The target is a phosphohistidine phosphatase from Salinivirgaceae: MKRLVLVRHGKADQSGLVDNDFERTLIKKGQKDARFIAGVLKDQGLKPDLLITSDAFRAFETAKIFADILGYNPDKILKEHFLYDGYTTGQLIDFIAQQAGTSETIFVFGHNPFISQSGIRLSKNFHQSFPTSGCLGLKFDHENWNVDPGTGEIDFFEFPKKYM

The starting nanobody, numbered sequentially along its chain, is: EVQLVESGGGLVQPGGSLRLSCAASGFTISDFAMAWFRQAPGKEREFVAESFDPDDTDYGASVVGRFTMSRDDSKNTVYLQMNSLRAEDTAVYYCAAMDKYDPEPDEWYWGQGTLVTVSS

Co-folded model of the target and the binder:
Amino acid sequence: MKRLVLVRHGKADQSGLVDNDFERTLIKKGQKDARFIAGVLKDQGLKPDLLITSDAFRAFETAKIFADILGYNPDKILKEHFLYDGYTTGQLIDFIAQQAGTSETIFVFGHNPFISQSGIRLSKNFHQSFPTSGCLGLKFDHENWNVDPGTGEIDFFEFPKKYM
Amino acid sequence: EVQLVESGGGLVQPGGSLRLSCAASGFTISDFAMAWFRQAPGKEREFVAESFDPDDTDYGASVVGRFTMSRDDSKNTVYLQMNSLRAEDTAVYYCAAMDKYDPEPDEWYWGQGTLVTVSS
């Protein structure tokens, strides 16, 4: 049983005056929402074996918040620029399979539209766009991480507005 | 019933600016993720920007820092401010919408497009 958790970064600064989109950071609401959602996952008993994140500041900050709450060493978080630049779902799966080792629960932190597209293409029946701090858990009945698209069963879809 | 109508395209010199508008009818944009895509001749459609909520926007790497998407939910309209335009920005620009909470299979609603030409 392989579990993939797809996470869109928390709410970030949208002032429009930041010179560098890559360096936009989470606002306080984004930090609080990320902590809350990570807490929901912790209460469900999730323990990550591997965290992979876009290296954009807002995604990496979200991953660090999840690492703290879920008891994962933040120094072991893998940062990957392609998660910021864009990718196909196939490229994401190939990368995961290459990096996974013995991992059974893997978290990937990224951006729309690619994180939403991956959720849709990997799942049997997920059809939604991710809000910020949205988390989709997919389960695959596979021996390795070369999972078949469209076979992921929805374990959960958590997002801040669900609890408001 | 559902309609997205883009406007504001045209011919512009490199380094110039344009502002695109997309008027929506038949639905309330506050219930939808709104986006801009573009398609250059002979190329695949490319993501430009997405606004899930008014203060929640992501940009494609090729346009970040130069383009600004905004939305005015009271006018049911989204905008794309395009600055520092380059020849590579020449494309048909499409407005798109997706229901946030109950989309049927991976389905965007598309506008007809508006042509932007950046010529030296």
């Amino acid at each position: 049983m392989k579990r993939l958790v797809l996470v869109r970064h928390g709410k970030a600064d949208q002032s429009g005056l930041v010179d560098n989109d890559f360096e936009r950071t989470l606002i306080k609401k984004g930090q609080k929402d990320a902590r809350f959602i990570a807490g929901v996952l912790k209460d469900q008993g999730l323990k990550p074996d591997l965290l992979i994140t876009s290296d954009a500041f807002r995604a990496f900050e979200t991953a660090k918040i999840f690492a703290d709450i879920l008891g994962y060493n933040p120094d072991k978080i893998l940062k990957e620029h392609f998660l910021y630049d864009g990718y196909t779902t196939g490229q994401l799966i190939d990368f995961i399979a290459q990096q996974a080792g013995t991992s059974e629960t893997i978290f990937v932190f990224g951006h729309n539209p690619f994180i939403s597209q991956s959720g849709i293409r990997l799942s049997k029946n997920f059809h939604q766009s991710f809000p910020t701090s949205g988390c989709l858990g997919l389960k695959f009945d596979h021996e390795n991480w070369n999972v078949d698209p469209g076979t992921g069963e929805i374990d959960f879809f958590e997002f801040p507005k669900k609890y408001m | 019933e559902v309609q997205l109508v883009e406007s504001g395209g045209g011919l512009v010199q490199p380094g110039g600016s344009l502002r695109l508008s997309c008027a929506a009818s038949g639905f309330t944009i506050s219930d939808f993720a709104m986006a801009w895509f573009r398609q250059a001749p002979g190329k695949e459609r490319e993501f430009v920007a997405e606004s899930f909520d008014p203060d929640d926007t992501d940009y494609g790497a090729s346009v970040v820092g130069r383009f600004t998407m905004s939305r005015d939910d009271s006018k049911n309209t989204v905008y794309l401010q395009m600055n520092s335009l380059r020849a590579e920005d020449t494309a048909v620009y499409y407005c798109a919408a997706m229901d946030k909470y109950d989309p049927e299979p991976d389905e965007w609603y598309w506008g007809q497009g508006t042509l932007v030409t950046v010529s030296s």

All structures and binding effects here are computed, not measured.

The first step is D55N in the binder's CDR2. The starting design has no reliable pose, so Asp55 has no known partner. The model suggests that the edit lowers affinity. The pose remains uncertain, leaving no contacts to explain why.

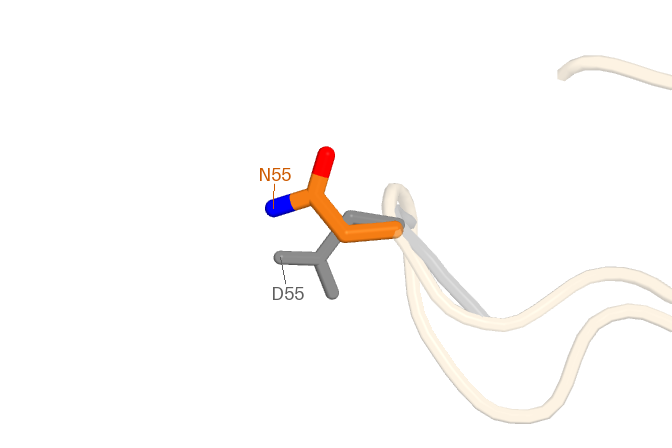
D55N, with the old binder overlaid on the new pose and no target residue near enough to draw; close-ups show old side chains gray, new ones orange and target residues blue. Throughout, dashed lines are the polar contacts of just the one model drawn; a bond that most other predictions lack is treated as absent in the text.

The next step combines F52Y and D58N in CDR2 with Y101W in CDR3, none at a residue with established contacts. The predicted outcome for target engagement is a loss. The variant also lacks a dependable pose, and no single edit can be blamed.

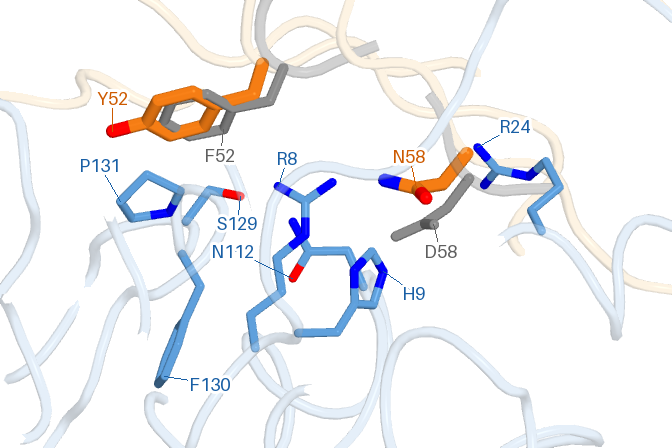
F52Y and D58N with target residues including Arg8, Asn112 and Ser129 to Pro131.

D55Y is then paired with P105Q in CDR3, again with no known contacts for either old residue. The computed verdict is destabilizing for binding. The binder's placement is still unresolved, as is the cause.

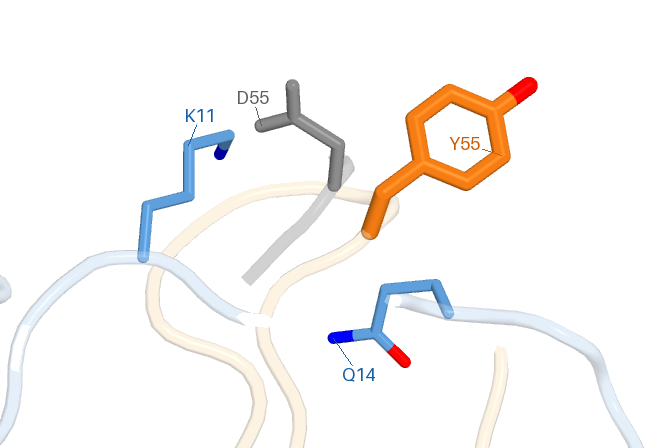
D55Y with target Lys11 and Gln14.

P105A changes the same proline on its own. With this edit, the complex is predicted to be more stable, and the variant becomes the incumbent, the best design so far. A credible pose emerges, with Ala105 grazing target His127. So light a contact explains little; removing proline's backbone constraint may let CDR3 fit, although glutamine here, alongside D55Y, brings no such gain.

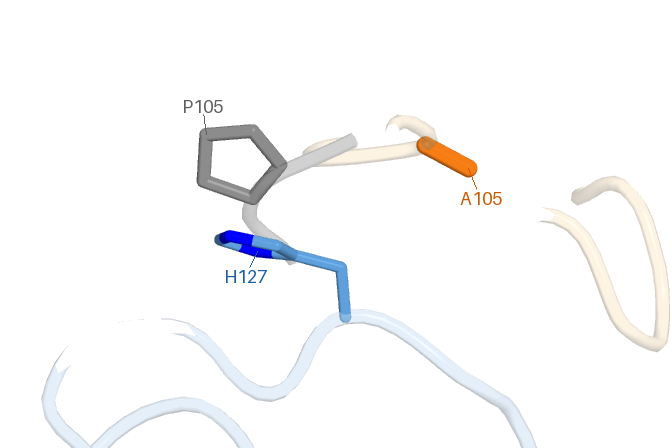
P105A with target His127, the old binder overlaid on the new pose.

D56Y, Y101D and D106G follow together. In the incumbent, Asp56 forms a salt bridge with target Arg8, Tyr101 rests on target Phe159, and Asp106 lies against target His127. After these edits, predicted affinity is far lower. The pose becomes unreliable, plausibly because a charge pair and two packing side chains go at once.

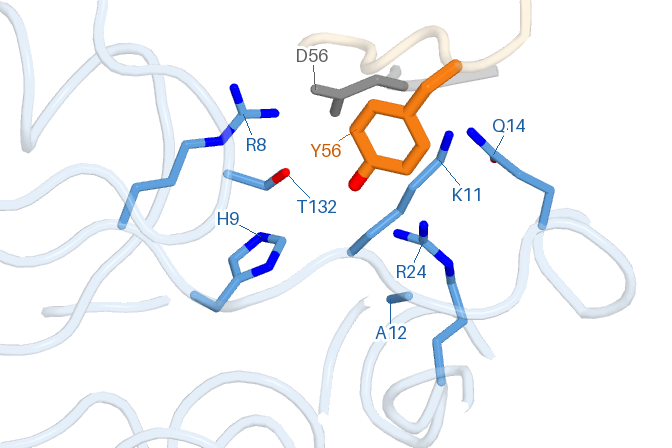
D56Y with target residues including Arg8, Lys11 and Gln14.

D99G and D102Q remove two negative charges from CDR3. Asp99 has no stable partner, and Asp102 only brushes target His127 and Gln128. The model suggests that the pair raises affinity, and both are kept. Gly99 sits lightly against target Gln128 and Ser129, while Gln102 and Tyr101 gain backbone hydrogen bonds to Gln128. Tyr101 also reaches target Pro131 and Lys161, though binder Glu50 loses a hydrogen bond to target Asn112. A less charged, more flexible loop probably settles closer.

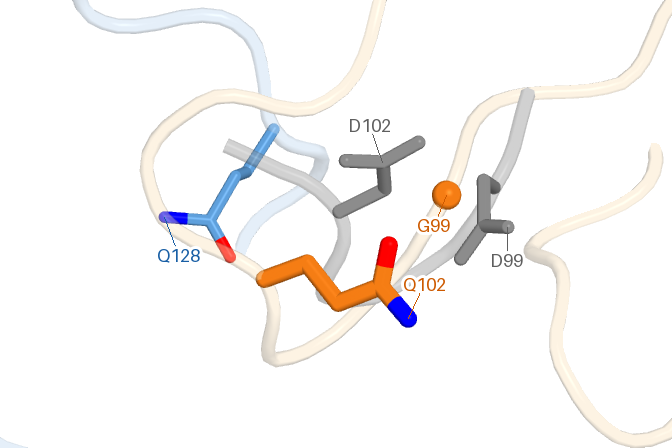
D102Q and D99G with target Gln128.

E104L replaces a CDR3 glutamate that makes no lasting target contact. The predicted outcome is an improvement, and the edit joins the incumbent. Leu104 and Gly99 now form main-chain hydrogen bonds with the backbone of target His127 and Ser129, respectively, and binder Pro103 leans on target Gln128. Shedding an unpaired charge may make it easier for the two backbones to meet.

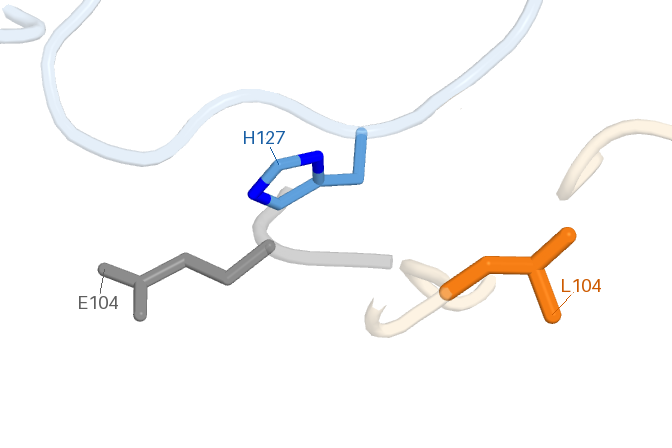
E104L with target His127, the old binder overlaid on the new pose.

D55N is tried again, now that Asp55 forms a salt bridge with target Lys11. The computed verdict is roughly neutral for binding, so the incumbent stands. Asn55 makes backbone hydrogen bonds with target Lys11 and Gln14, which may offset the lost charge pair.

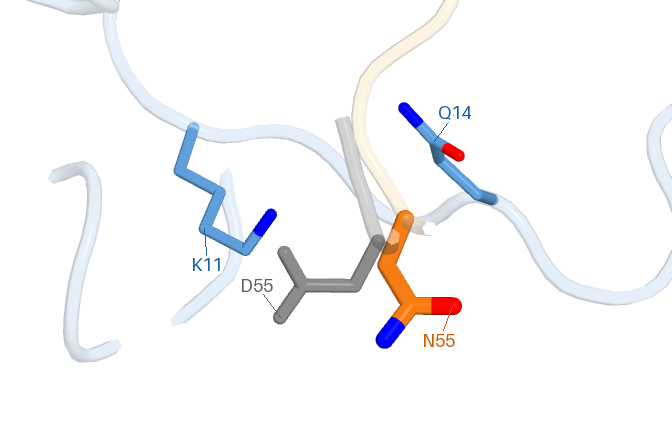
D55N with target Lys11 and Gln14.

D55G comes with Q102D, changing the partner of target Lys11 and a glutamine that skims target Gln128. With both edits, the modelled complex is less stable. Gly55 has a backbone hydrogen bond to target Gln14, and Asp102 has one to Gln128. Either the lost Lys11 contact or the restored CDR3 charge could be responsible.

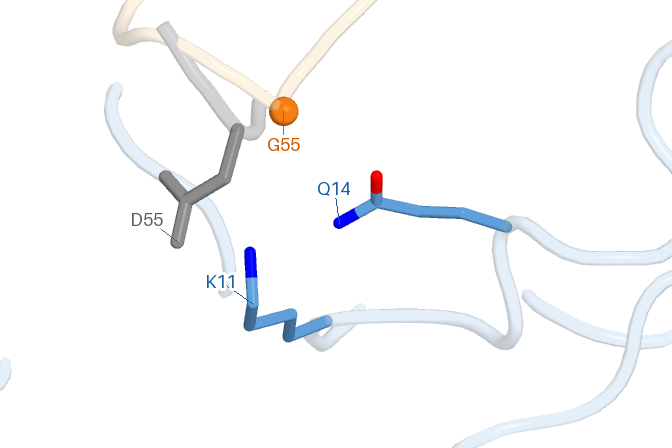
D55G with target Lys11 and Gln14.

The next step joins D55Y, Y101L and A105V. Asp55 pairs with target Lys11, Tyr101 spans target Pro131, Phe159 and Lys161, and Ala105 grazes target His127. Afterward, predicted affinity is much lower. Tyr55 makes backbone hydrogen bonds to Lys11 and target Gln14, and Val105 still just reaches His127, but Leu101 retains only Phe159 and binder Pro103 leaves target Gln128. Losing the broad aromatic ring is a likely cause, though not an isolated one.

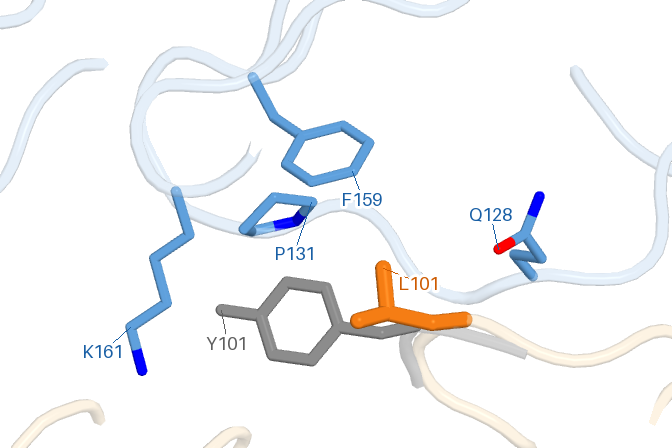
Y101L with target Gln128, Pro131, Phe159 and Lys161.

D55N is next combined with G99W, altering the Lys11 salt bridge and the glycine bonded to the backbone of target Ser129. The model suggests that affinity falls sharply. Trp99 keeps that bond, Asn55 has a backbone hydrogen bond to target Lys11, and Gln102 gains one to target Gln128, so the contacts do not explain the drop. Since D55N alone is about neutral, tryptophan is implicated, perhaps through crowding or the loss of glycine's backbone freedom.

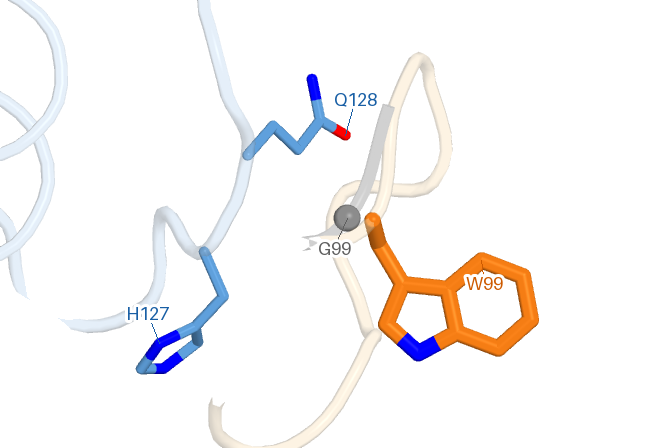
G99W with target His127 and Gln128.

E50N shortens a CDR2 side chain that hydrogen-bonds to target Asn112 and Ser129 and lies against Asn112. The predicted outcome is a large loss. Asn50 makes only glancing contact with Asn112, suggesting that glutamate's reach, and possibly its charge, are needed to engage these polar residues.

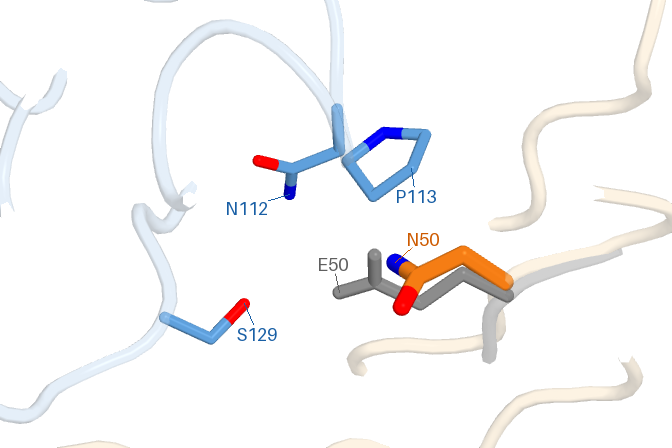
E50N with target Asn112, Pro113 and Ser129.

M98L and A105L put two leucines into CDR3. Met98 nestles against target Ile120, Gln128 and Ser129, while Ala105 grazes target His127. The computed verdict is stabilizing, and this variant becomes the incumbent. Both leucines keep the same partners, so any benefit probably lies in subtler fit or loop shape.

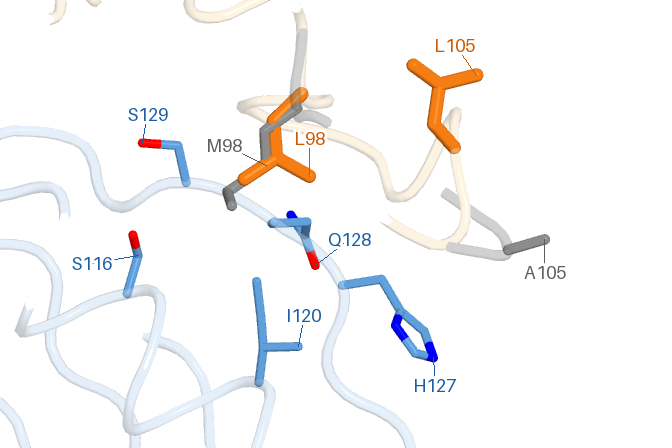
M98L and A105L with target Ser116, Ile120 and His127 to Ser129.

D58V, L105A and W108I are made together. Binder Asp58 forms salt bridges with the target's Arg8 and Arg58, while Leu105 and Trp108, in CDR3, only brush target His127 and Pro113, respectively. With these edits, the complex is predicted to be more stable, and all three are carried forward.

The pose shifts. Val58 lies against target Asn112, Ala105 gains a backbone hydrogen bond to target Gln128, and Ile108 fits against target Ile120 and His127. Binder Gly99 adds a backbone bond to His127, Gln102 meets target Phe159, and Leu104 meets Gln128. Binder Glu50, Val64 and Lys100 each lose a contact. Closer CDR3 packing seems to outweigh the lost salt bridges, though the credit is shared.

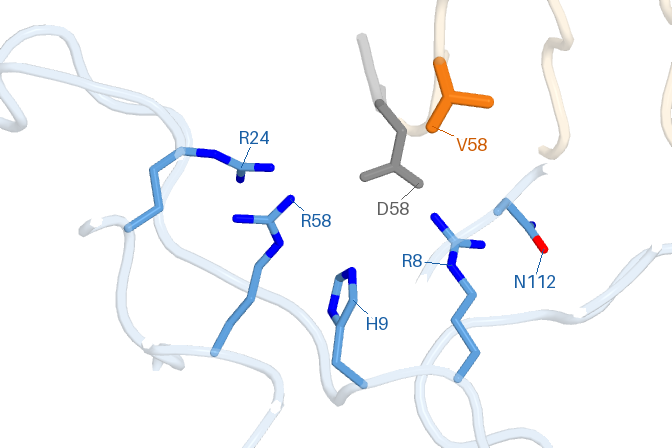
D58V with target Arg8, His9, Arg24, Arg58 and Asn112.

D56Y returns alongside K100R and A105T. Asp56 pairs with target Arg8, Lys100 skims target Gln128, Ser129, Pro131 and Phe157, and Ala105 has its backbone bond to Gln128. After these edits, predicted affinity is far lower. No dependable pose remains. Both variants carrying D56Y lose their pose, which points to the Arg8 salt bridge without proving its role.

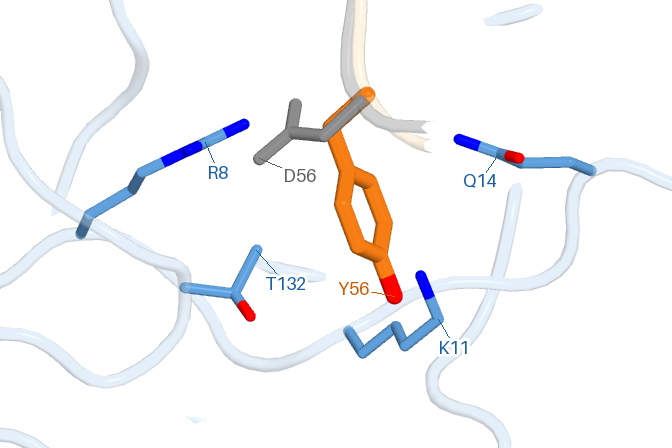
D56Y with target Arg8, Lys11, Gln14 and Thr132, the variant overlaid on the earlier design's pose.

L98D puts a charge where leucine rests on target Gln128 and Ser129. The model suggests that affinity drops steeply. Asp98 retains only Gln128, and binder residues 101, 102 and 104 lose contacts, while 50, 100 and 103 gain some. A carboxylate is probably costly to bury where both methionine and leucine fit.

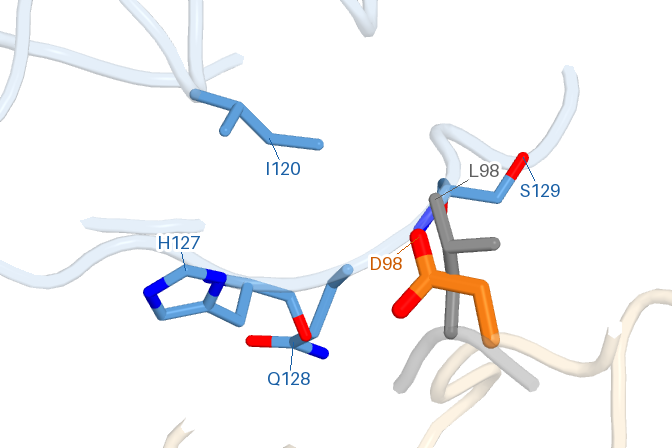
L98D with target Ile120 and His127 to Ser129.

A105V enlarges the alanine that has a backbone bond to target Gln128. The predicted outcome is essentially no change, and alanine stays. Val105 keeps the bond and adds packing against target His127, but binder Leu104 slips off target Phe157, so the effects may cancel.

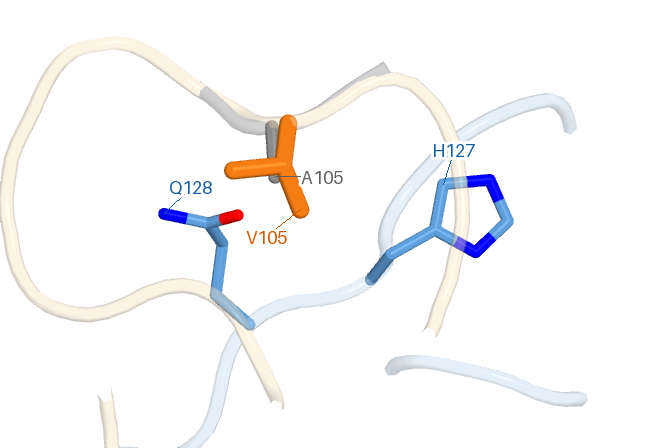
A105V with target His127 and Gln128.

I108T alters the isoleucine lying against target Ile120 and His127. The computed verdict is destabilizing. Thr108 holds no lasting contact, and binder Leu98, Tyr101 and Gln102 each lose one, although Lys100 regains a backbone bond to target Gln128. Threonine is likely too small and polar to cover this patch and brace the loop.

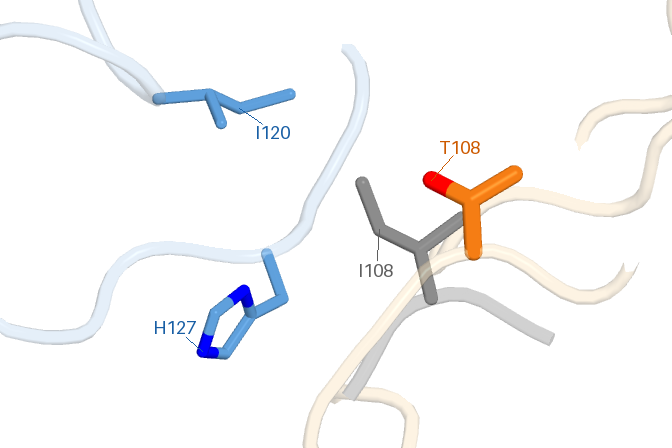
I108T with target Ile120 and His127.

The best design carries D58V, M98L, D99G, D102Q, E104L, P105A and W108I. It has a confidently modelled interface and is predicted to bind far better than the starting nanobody: EVQLVESGGGLVQPGGSLRLSCAASGFTISDFAMAWFRQAPGKEREFVAESFDPDDTVYGASVVGRFTMSRDDSKNTVYLQMNSLRAEDTAVYYCAALGKYQPLADEIYWGQGTLVTVSS

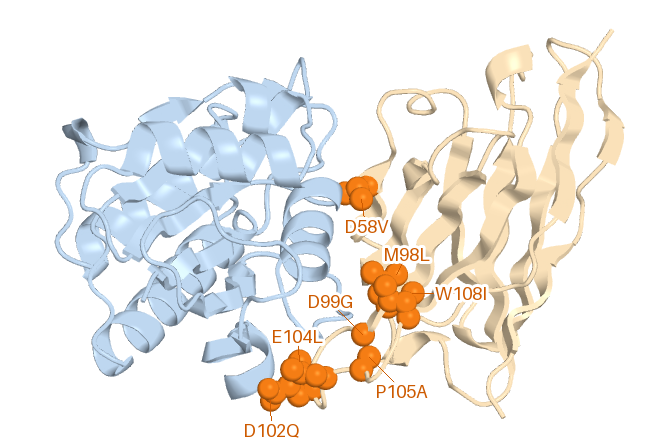
The final complex, with the target pale blue, the binder pale orange and side chains that differ from the start as orange spheres.

The predictions favor a CDR3 that lies close along the target's His127 to Ser129 loop, held by backbone hydrogen bonds from binder positions 99, 101, 105 and 106. Glycine suits 99, and alanine or valine suits 105. Nonpolar side chains support this arrangement: binder Leu98 on target Gln128 and Ser129, Leu104 on Gln128 and Phe157, and Ile108 on Ile120 and His127. Binder Tyr101 spreads its ring over target Pro131, Phe159 and Lys161, with uncharged Gln102 also on Phe159.

In CDR2, the predictions favor acids with specific partners: Glu50 reaching target Ser129 and, less directly tested, Asp56 pairing with target Arg8. Position 55, beside target Lys11, accepts aspartate or asparagine. Binder Phe52 covers target Ser129 to Pro131, Val58 covers Asn112, and framework Phe47 covers Pro113, though their separate contributions are unknown.

Features to avoid are acids at 98 and 104, a short amide at 50, proline at 105 and a small polar residue at 108. On evidence from combined edits, the predictions also disfavor bulk or charge at 99, an acid at 102, tyrosine at 56 and loss of the aromatic ring at 101.